Engineer: Which surface of the target, a bacterial thioredoxin, does this nanobody cover?

The target sequence: MGALSVNSDNFDCEVLKCSKPVIVDFWASWCGPCMRLSPIIDEIADELSDKVKIVKVNTEENPSINTQYNVLSIPTLILFKNGKMIDSMIGVSSKKNISDWILSII

The starting nanobody: QLQLVESGGGLVQAGGSMRLSCAASGFSSDDLFGWHRQAPGKQRELVAKIKRGVTDYDDSVKGRFTISRDNTKNTVYLQMNSLKVEDTAVYYCAAFTERDGAFHLYWGQGTQVTVSS

Predicted structure:
């Protein structure tokens, strides 16, 4: 299952106009910490699917999105609610820390 | 501390060449380096990047620009040949370096390149 990949063509639909809270994982293939985070994010996406939608954005393929949300570090998780950026978390962390963070803000 | 300092910009006639330098203090060999540019009224754009000797370029500069790194001098270069008026911009050295489980983006101060016809 895992998190959906999103790009500039569907970001509005999948993230900004989604009725559930959305977590966006900003990543790049050259980023080792991003690769370590990816399977953790997929697990959380499955486990919390009734409460939050989790998607991934490749920062090298989507520079306009990075600029719009001032993404200066990767991996970065950004939470969106009702089309607005609410909070963010920078860097790889444990599954428990990330799950707790998500649950504390949704 | 981590620092990026650009040099080598200035005025050059179209068709000419220029080499930019970026002194990169405190960065490691695994870090991703890049040159970006921002023309008046436009957004900053990636020009070239290098990580562990692997390079990539924006289509507008392929065949004219070459990015390289000298690890012994901790310096990243951008060799710019066959310059066009459209290459006029402030050029920024950038680096992503790992800290606390993330890669963080750092910028230099920028150096002006002006290409006159």
């Amino acid at each position: 299952m895992g998190a959906l990949s999103v790009n500039s063509d569907n970001f509005d639909c999948e993230v900004l106009k989604c009725s559930k809270p959305v977590i966006v994982d900003f990543w790049a293939s050259w980023c080792g910490p991003c690769m370590r985070l990816s399977p953790i994010i997929d697990e959380i996406a499955d486990e919390l699917s009734d409460k939050v939608k989790i998607v991934k954005v490749n920062t090298e393929e989507n520079p306009s999105i990075n600029t719009q949300y001032n993404v200066l570090s990767i991996p970065t998780l950004i939470l969106f609610k009702n089309g607005k950026m609410i909070d963010s978390m920078i860097g790889v962390s444990s599954k428990k820390n990330i799950s707790d963070w998500i649950l504390s803000i949704i | 501390q981590l620092q990026l300092v650009e040099s080598g910009g200035g005025l050059v006639q179209a068709g000419g060449s220029m080499r930019l330098s970026c002194a990169a203090s405190g960065f490691s060999s695994d870090d991703l380096f890049g040159w970006h540019r921002q023309a008046p009224g436009k957004q900053r754009e990636l020009v070239a990047k290098i990580k562990r000797g692997v390079t990539d370029y924006d289509d507008s500069v392929k065949g004219r620009f070459t990015i390289s790194r000298d690890n012994t001098k901790n310096t990243v270069y951008l060799q710019m040949n066959s310059l066009k008026v459209e290459d006029t911009a402030v050029y920024y050295c950038a680096a992503f370096t790992e800290r606390d489980g993330a890669f963080h983006l750092y910028w230099g101060q920028g150096t002006q390149v002006t290409v006159s016809s």

Analyst: It covers mainly loops, around target Trp30 and Cys31, Leu72 to Ile74, and Val92, along with Pro33 in a helix. The binder's CDR3 makes most of the contacts. Numbering runs sequentially along each chain, without an antibody scheme. All structures here are computed, and every verdict on binding comes from a prediction rather than a measurement.

Engineer: What happens with E98R and F103L in the binder?

Analyst: Predicted affinity is lower, so the start remains our reference, the best design so far. There, binder Glu98 rests on target Pro33, while binder Phe103 lies against target Trp30, Cys31 and Pro33. The variant cannot be placed reliably, and neither swap can be singled out.

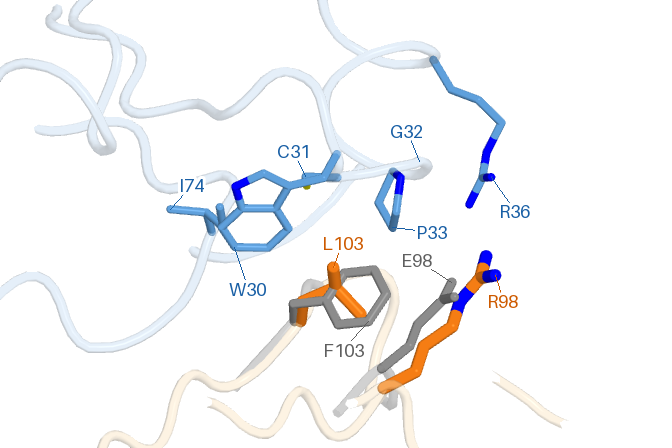
Binder swaps F103L and E98R are shown near target Trp30, Pro33 and Arg36, with old side chains gray, new ones orange and target residues blue. The close-ups each come from a single predicted structure, whose polar contacts are dashed; the discussion ignores those that don't recur across predictions.

Engineer: And F96I with F103M?

Analyst: The modelled interaction gets much stronger, and this becomes the reference. Binder Ile96 still touches target Trp30, and binder Met103 keeps the phenylalanine's packing partners and its backbone hydrogen bond to target Ile74. Elsewhere, binder Leu32 leaves Trp30, and binder Lys49 loses its salt bridge to target Glu60. Flexible methionine may fit better, but the contacts don't explain the gain.

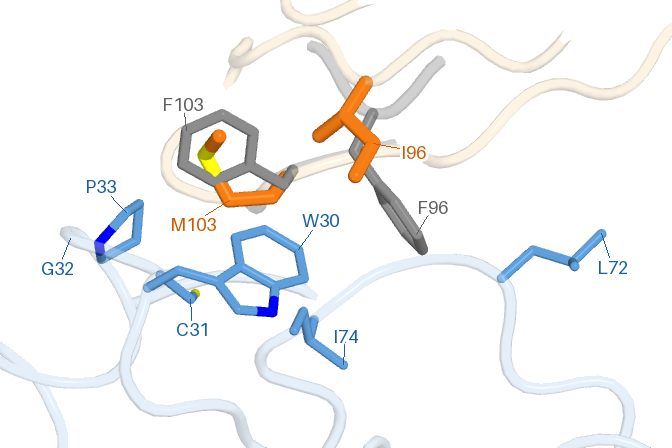
Binder swaps F103M and F96I appear beside target Trp30, Cys31, Pro33 and Ile74.

Engineer: How do M103Y and L105T fare?

Analyst: Computed binding goes down, and both are dropped. Tyrosine keeps the methionine's contacts. Binder Thr105 retains the backbone hydrogen bond to target Leu72 but loses the leucine's packing there, and binder Glu98 comes off target Pro33. Reduced nonpolar contact is a plausible cause.

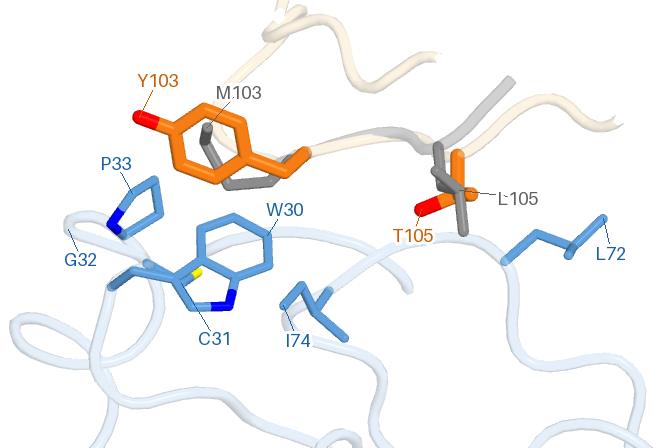
Target Trp30, Pro33 and Leu72 are drawn with binder swaps M103Y and L105T.

Engineer: What about G101M with H104Q?

Analyst: The modelled interface deteriorates sharply. In the reference, which stays, binder Gly101 forms a backbone hydrogen bond with target Val92, and binder His104 touches and hydrogen-bonds to target Ser73. The variant has no dependable bound model to show what becomes of either.

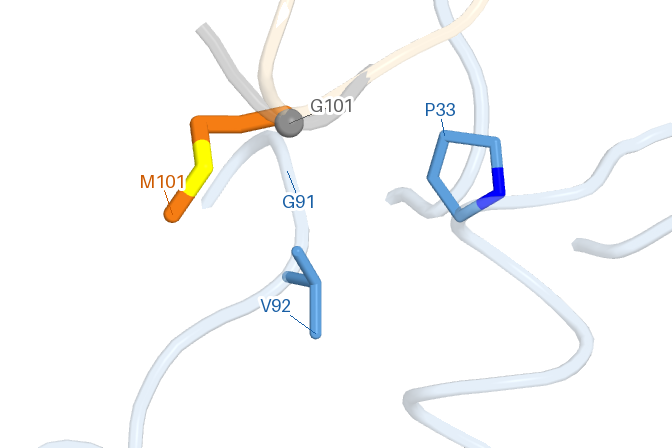
Binder swap G101M is shown with target Pro33, Gly91 and Val92.

Engineer: Suppose the swaps are I96T and G101S.

Analyst: Predicted affinity is far lower, so neither is kept. Binder Thr96 still meets target Trp30, and binder Ser101 keeps the backbone bond to target Val92 while adding packing there. The contacts offer no clear explanation, though a small polar threonine may be a poor partner for an indole ring.

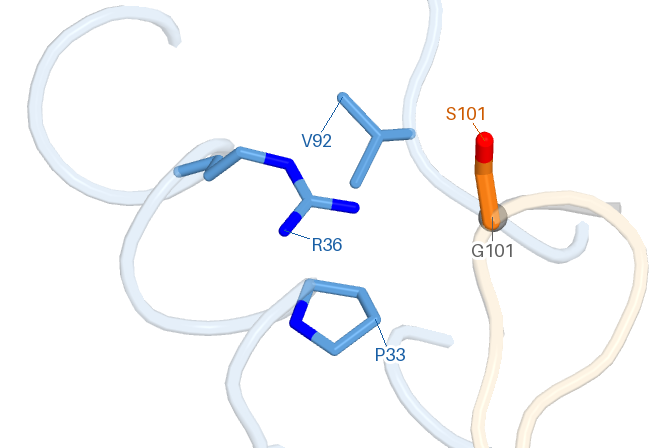
Binder swap G101S appears with target Pro33, Arg36 and Val92.

Engineer: What does the round with G101D and A102T give?

Analyst: The pair is predicted to be strongly deleterious and is set aside. Binder Ala102 only grazes target Pro33, Ile74, Pro75, Ile90 and Gly91, but with those neighbours around it, a branched threonine may lack room. That is an inference, since the variant finds no convincing placement.

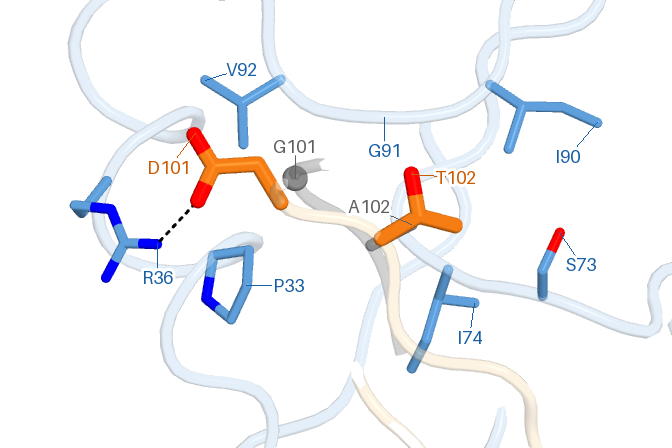
Binder swaps G101D and A102T are shown among target Arg36, Ile74, Ile90 and Val92.

Engineer: And A102L together with M103V?

Analyst: Computed binding goes down steeply, leaving the reference unchanged. No trustworthy complex emerges. Leucine may crowd the alanine's site, and short, branched valine may not reach across target Trp30, Cys31 and Pro33 as methionine does.

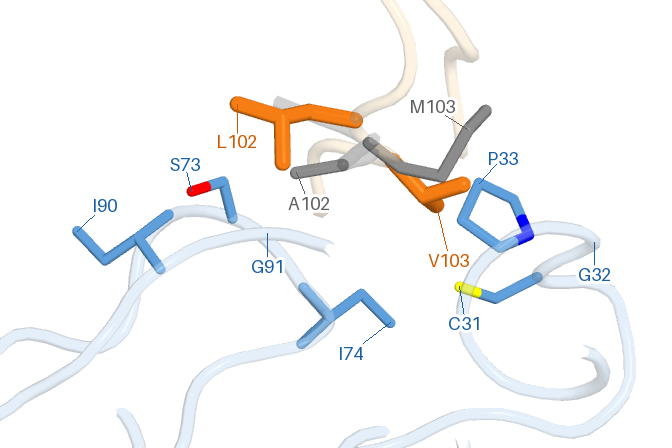
Target Cys31, Pro33, Ile74 and Ile90 accompany binder swaps M103V and A102L.

Engineer: How about E98M, G101A and L105Y?

Analyst: The modelled interaction gets much weaker, and none is carried forward. Binder Ala101 keeps the backbone bond to target Val92, and binder Tyr105 even adds contact with target Trp30 and Ile74. Binder Met98 still touches target Pro33, but cannot form the salt bridge that Glu98 makes with target Arg36 in the current reference. Losing that charge pair may outweigh the extra packing.

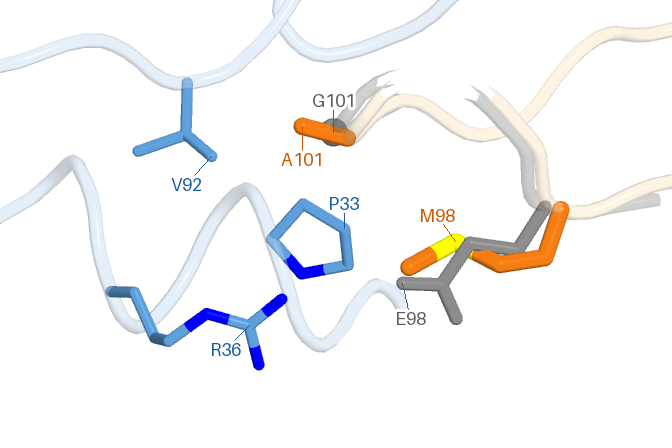
Binder swaps G101A and E98M are drawn near target Pro33, Arg36 and Val92.

Engineer: What comes of E98W, G101S and M103I?

Analyst: Predicted affinity is much lower, so the reference holds. The variant's position on the target is uncertain. Tryptophan lacks the charge that pairs with target Arg36, and isoleucine may fit less well than methionine against target Cys31 and Pro33, but the effects can't be separated.

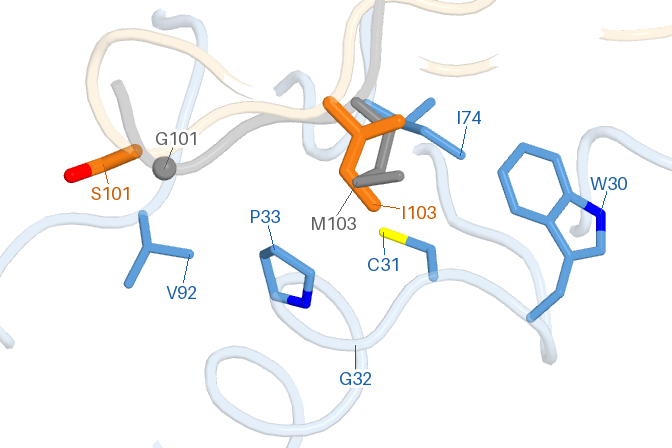
Binder swaps M103I and G101S appear with target Trp30, Cys31, Pro33 and Val92.

Engineer: And E98Q with L105I?

Analyst: Computed binding goes down, and neither stays. Binder Ile105 preserves both packing and the backbone bond with target Leu72. Binder Gln98 stays on target Pro33 but loses the salt bridge to target Arg36. Since glutamine has nearly glutamate's shape, this suggests that the charge matters.

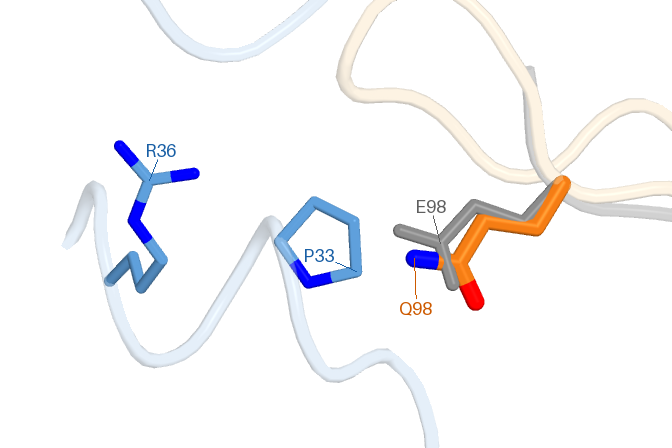
Binder swap E98Q is shown beside target Pro33 and Arg36.

Engineer: What if G101D is paired with A102V?

Analyst: The modelled interface deteriorates badly, and the pair is discarded. Without a credible bound structure, the fate of the backbone bond to target Val92 is unknown. As with threonine, branching at binder position 102 could be responsible, but the aspartate is present both times.

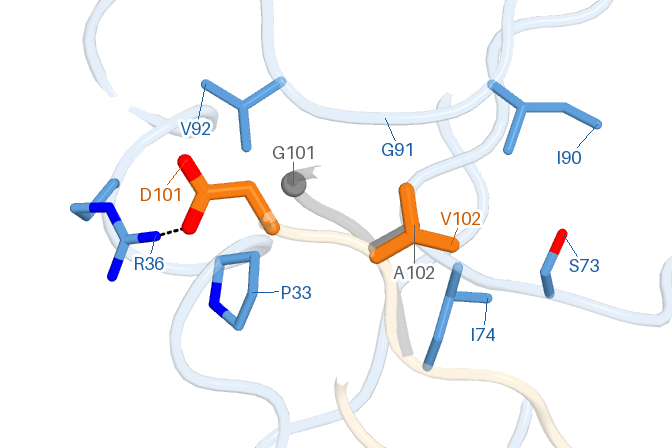
Target Arg36, Ile74, Ile90 and Val92 are drawn around binder swaps G101D and A102V.

Engineer: How does A102G with L105K compare?

Analyst: It is predicted to be highly deleterious, so the reference stands. The binder has no well-defined placement. Glycine removes the alanine's methyl group and may loosen the loop, while lysine brings a charge to where binder Leu105 lies against nonpolar target Leu72.

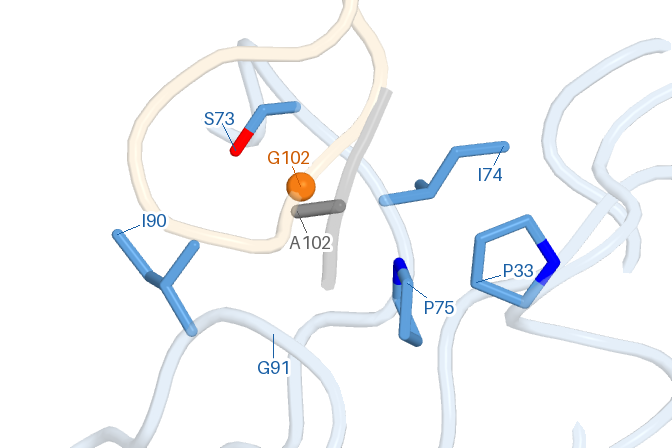
Binder swap A102G appears among target Pro33, Ile74, Pro75 and Ile90.

Engineer: And A102F with L105A?

Analyst: Predicted affinity is far lower, and these are dropped too. No reliable arrangement is found. A phenyl ring may be too big for the space by target Ile74 and Ile90, and alanine offers target Leu72 little to rest against.

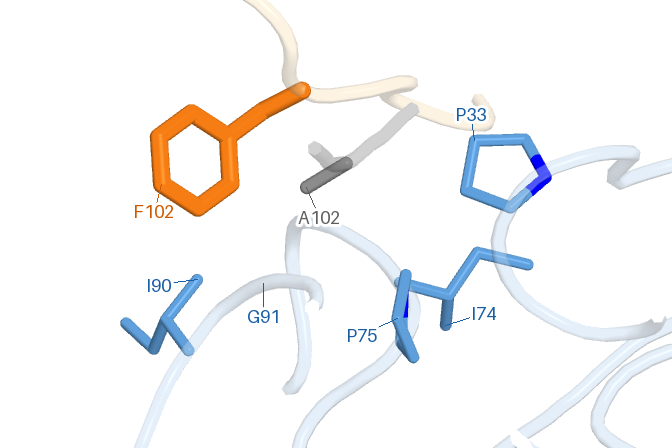
Binder swap A102F is shown with target Ile74, Pro75, Ile90 and Gly91.

Engineer: What about F33Y and I96W?

Analyst: The modelled interface improves, making this the reference. Binder Ile96 touched only target Trp30, whereas Trp96 also reaches target Leu72, Ser73 and Ile74. Binder Leu32 returns to Trp30, and binder Lys49 regains its salt bridge with target Glu60. Binder position 33, in CDR1, makes no consistent contact either way. The broad indole probably helps by spanning two target loops, although the tyrosine could act indirectly.

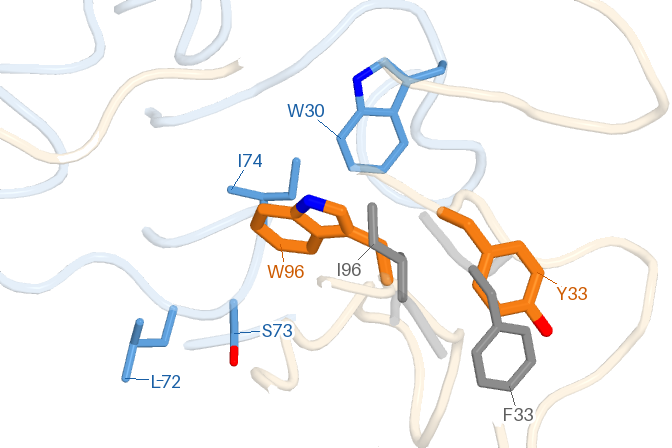
Binder swaps I96W and F33Y are drawn with target Trp30, Leu72, Ser73 and Ile74.

Engineer: How does a round of K51F, R99L and G101D turn out?

Analyst: Computed binding goes up, and all three enter the reference. In CDR2, binder Phe51 settles against target Trp30, which the lysine had only brushed in the previous reference. Binder Asp101 keeps the backbone bond to target Val92, packs against it, and adds a salt bridge to target Arg36. Binder position 99 has no stable contact before or after. Credit can't be divided, but aspartate evidently fits here, which casts suspicion on its earlier partners at position 102.

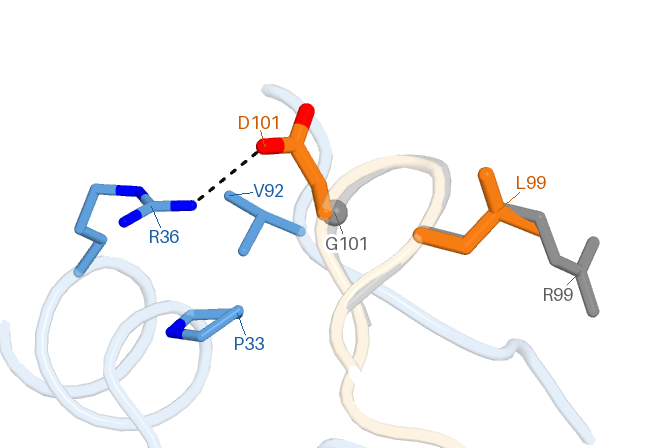
Binder swaps G101D and R99L appear with target Pro33, Arg36 and Val92.

Engineer: And W96Q with H104I?

Analyst: The modelled interaction gets far weaker, so neither is adopted. The variant cannot be positioned with confidence. Glutamine gives up the aromatic surface reaching from target Trp30 to Ile74, and isoleucine's side chain cannot hydrogen-bond to target Ser73. Either loss could matter.

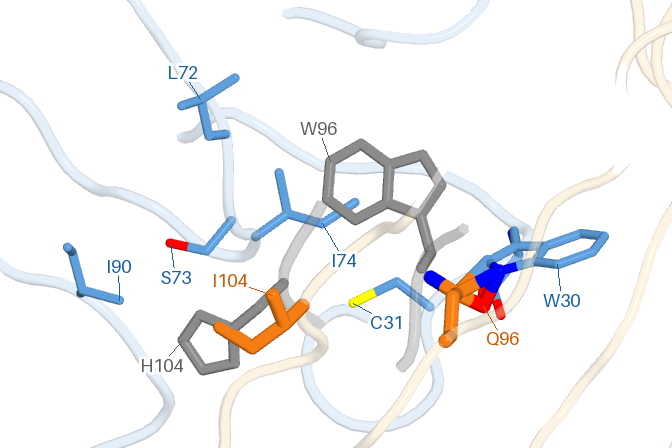
Target Trp30, Leu72, Ser73 and Ile74 are shown with binder swaps W96Q and H104I.

Engineer: What do D30S and A102V do?

Analyst: Predicted affinity is much lower, and the reference is retained. Binder position 30 has no lasting target contact in either form. Binder Val102 presses on target Ser73 and Ile90, and binder Met103 gains packing on target Ile74. However, binder Asp101 loses both its backbone bond and its packing with target Val92, and binder His104 stops packing on Ser73. The bulkier valine seems to push its neighbours out of place.

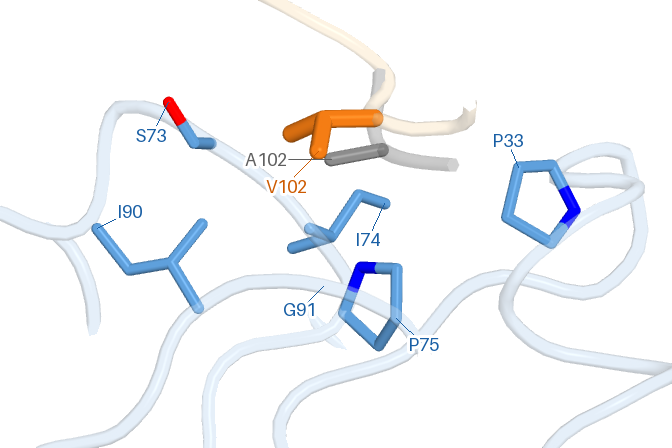
Binder swap A102V is drawn among target Ser73, Ile74 and Ile90.

Engineer: Which design ranks best overall?

Analyst: The one carrying F33Y, K51F, F96W, R99L, G101D and F103M. Its predicted affinity is far higher than the start's, and its interface is modelled with confidence.

Its sequence: QLQLVESGGGLVQAGGSMRLSCAASGFSSDDLYGWHRQAPGKQRELVAKIFRGVTDYDDSVKGRFTISRDNTKNTVYLQMNSLKVEDTAVYYCAAWTELDDAMHLYWGQGTQVTVSS

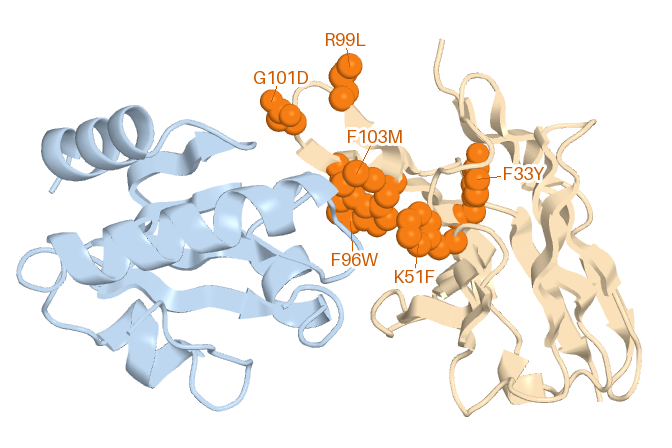
The whole final complex shows the target in pale blue and the binder in pale orange, with side chains that differ from the start as orange spheres.

Engineer: So what does this target want from a binder?

Analyst: The predictions favor nonpolar cover for target Trp30, supplied by binder Leu32, Phe51, a broad Trp96 and a flexible Met103. They favor matching charges too: binder Glu98 and Asp101 for target Arg36, and binder Lys49 for target Glu60. Binder positions 101, 103 and 105 hold CDR3 in place through backbone bonds to target Val92, Ile74 and Leu72, supported by binder His104 bonding to target Ser73 and binder Leu105 packing on Leu72.

They argue against removing the acid at binder position 98, or putting small polar residues at 96 or 105. They also favor keeping binder Ala102: every replacement, larger or smaller, comes with a large drop in computed binding, though always alongside another swap.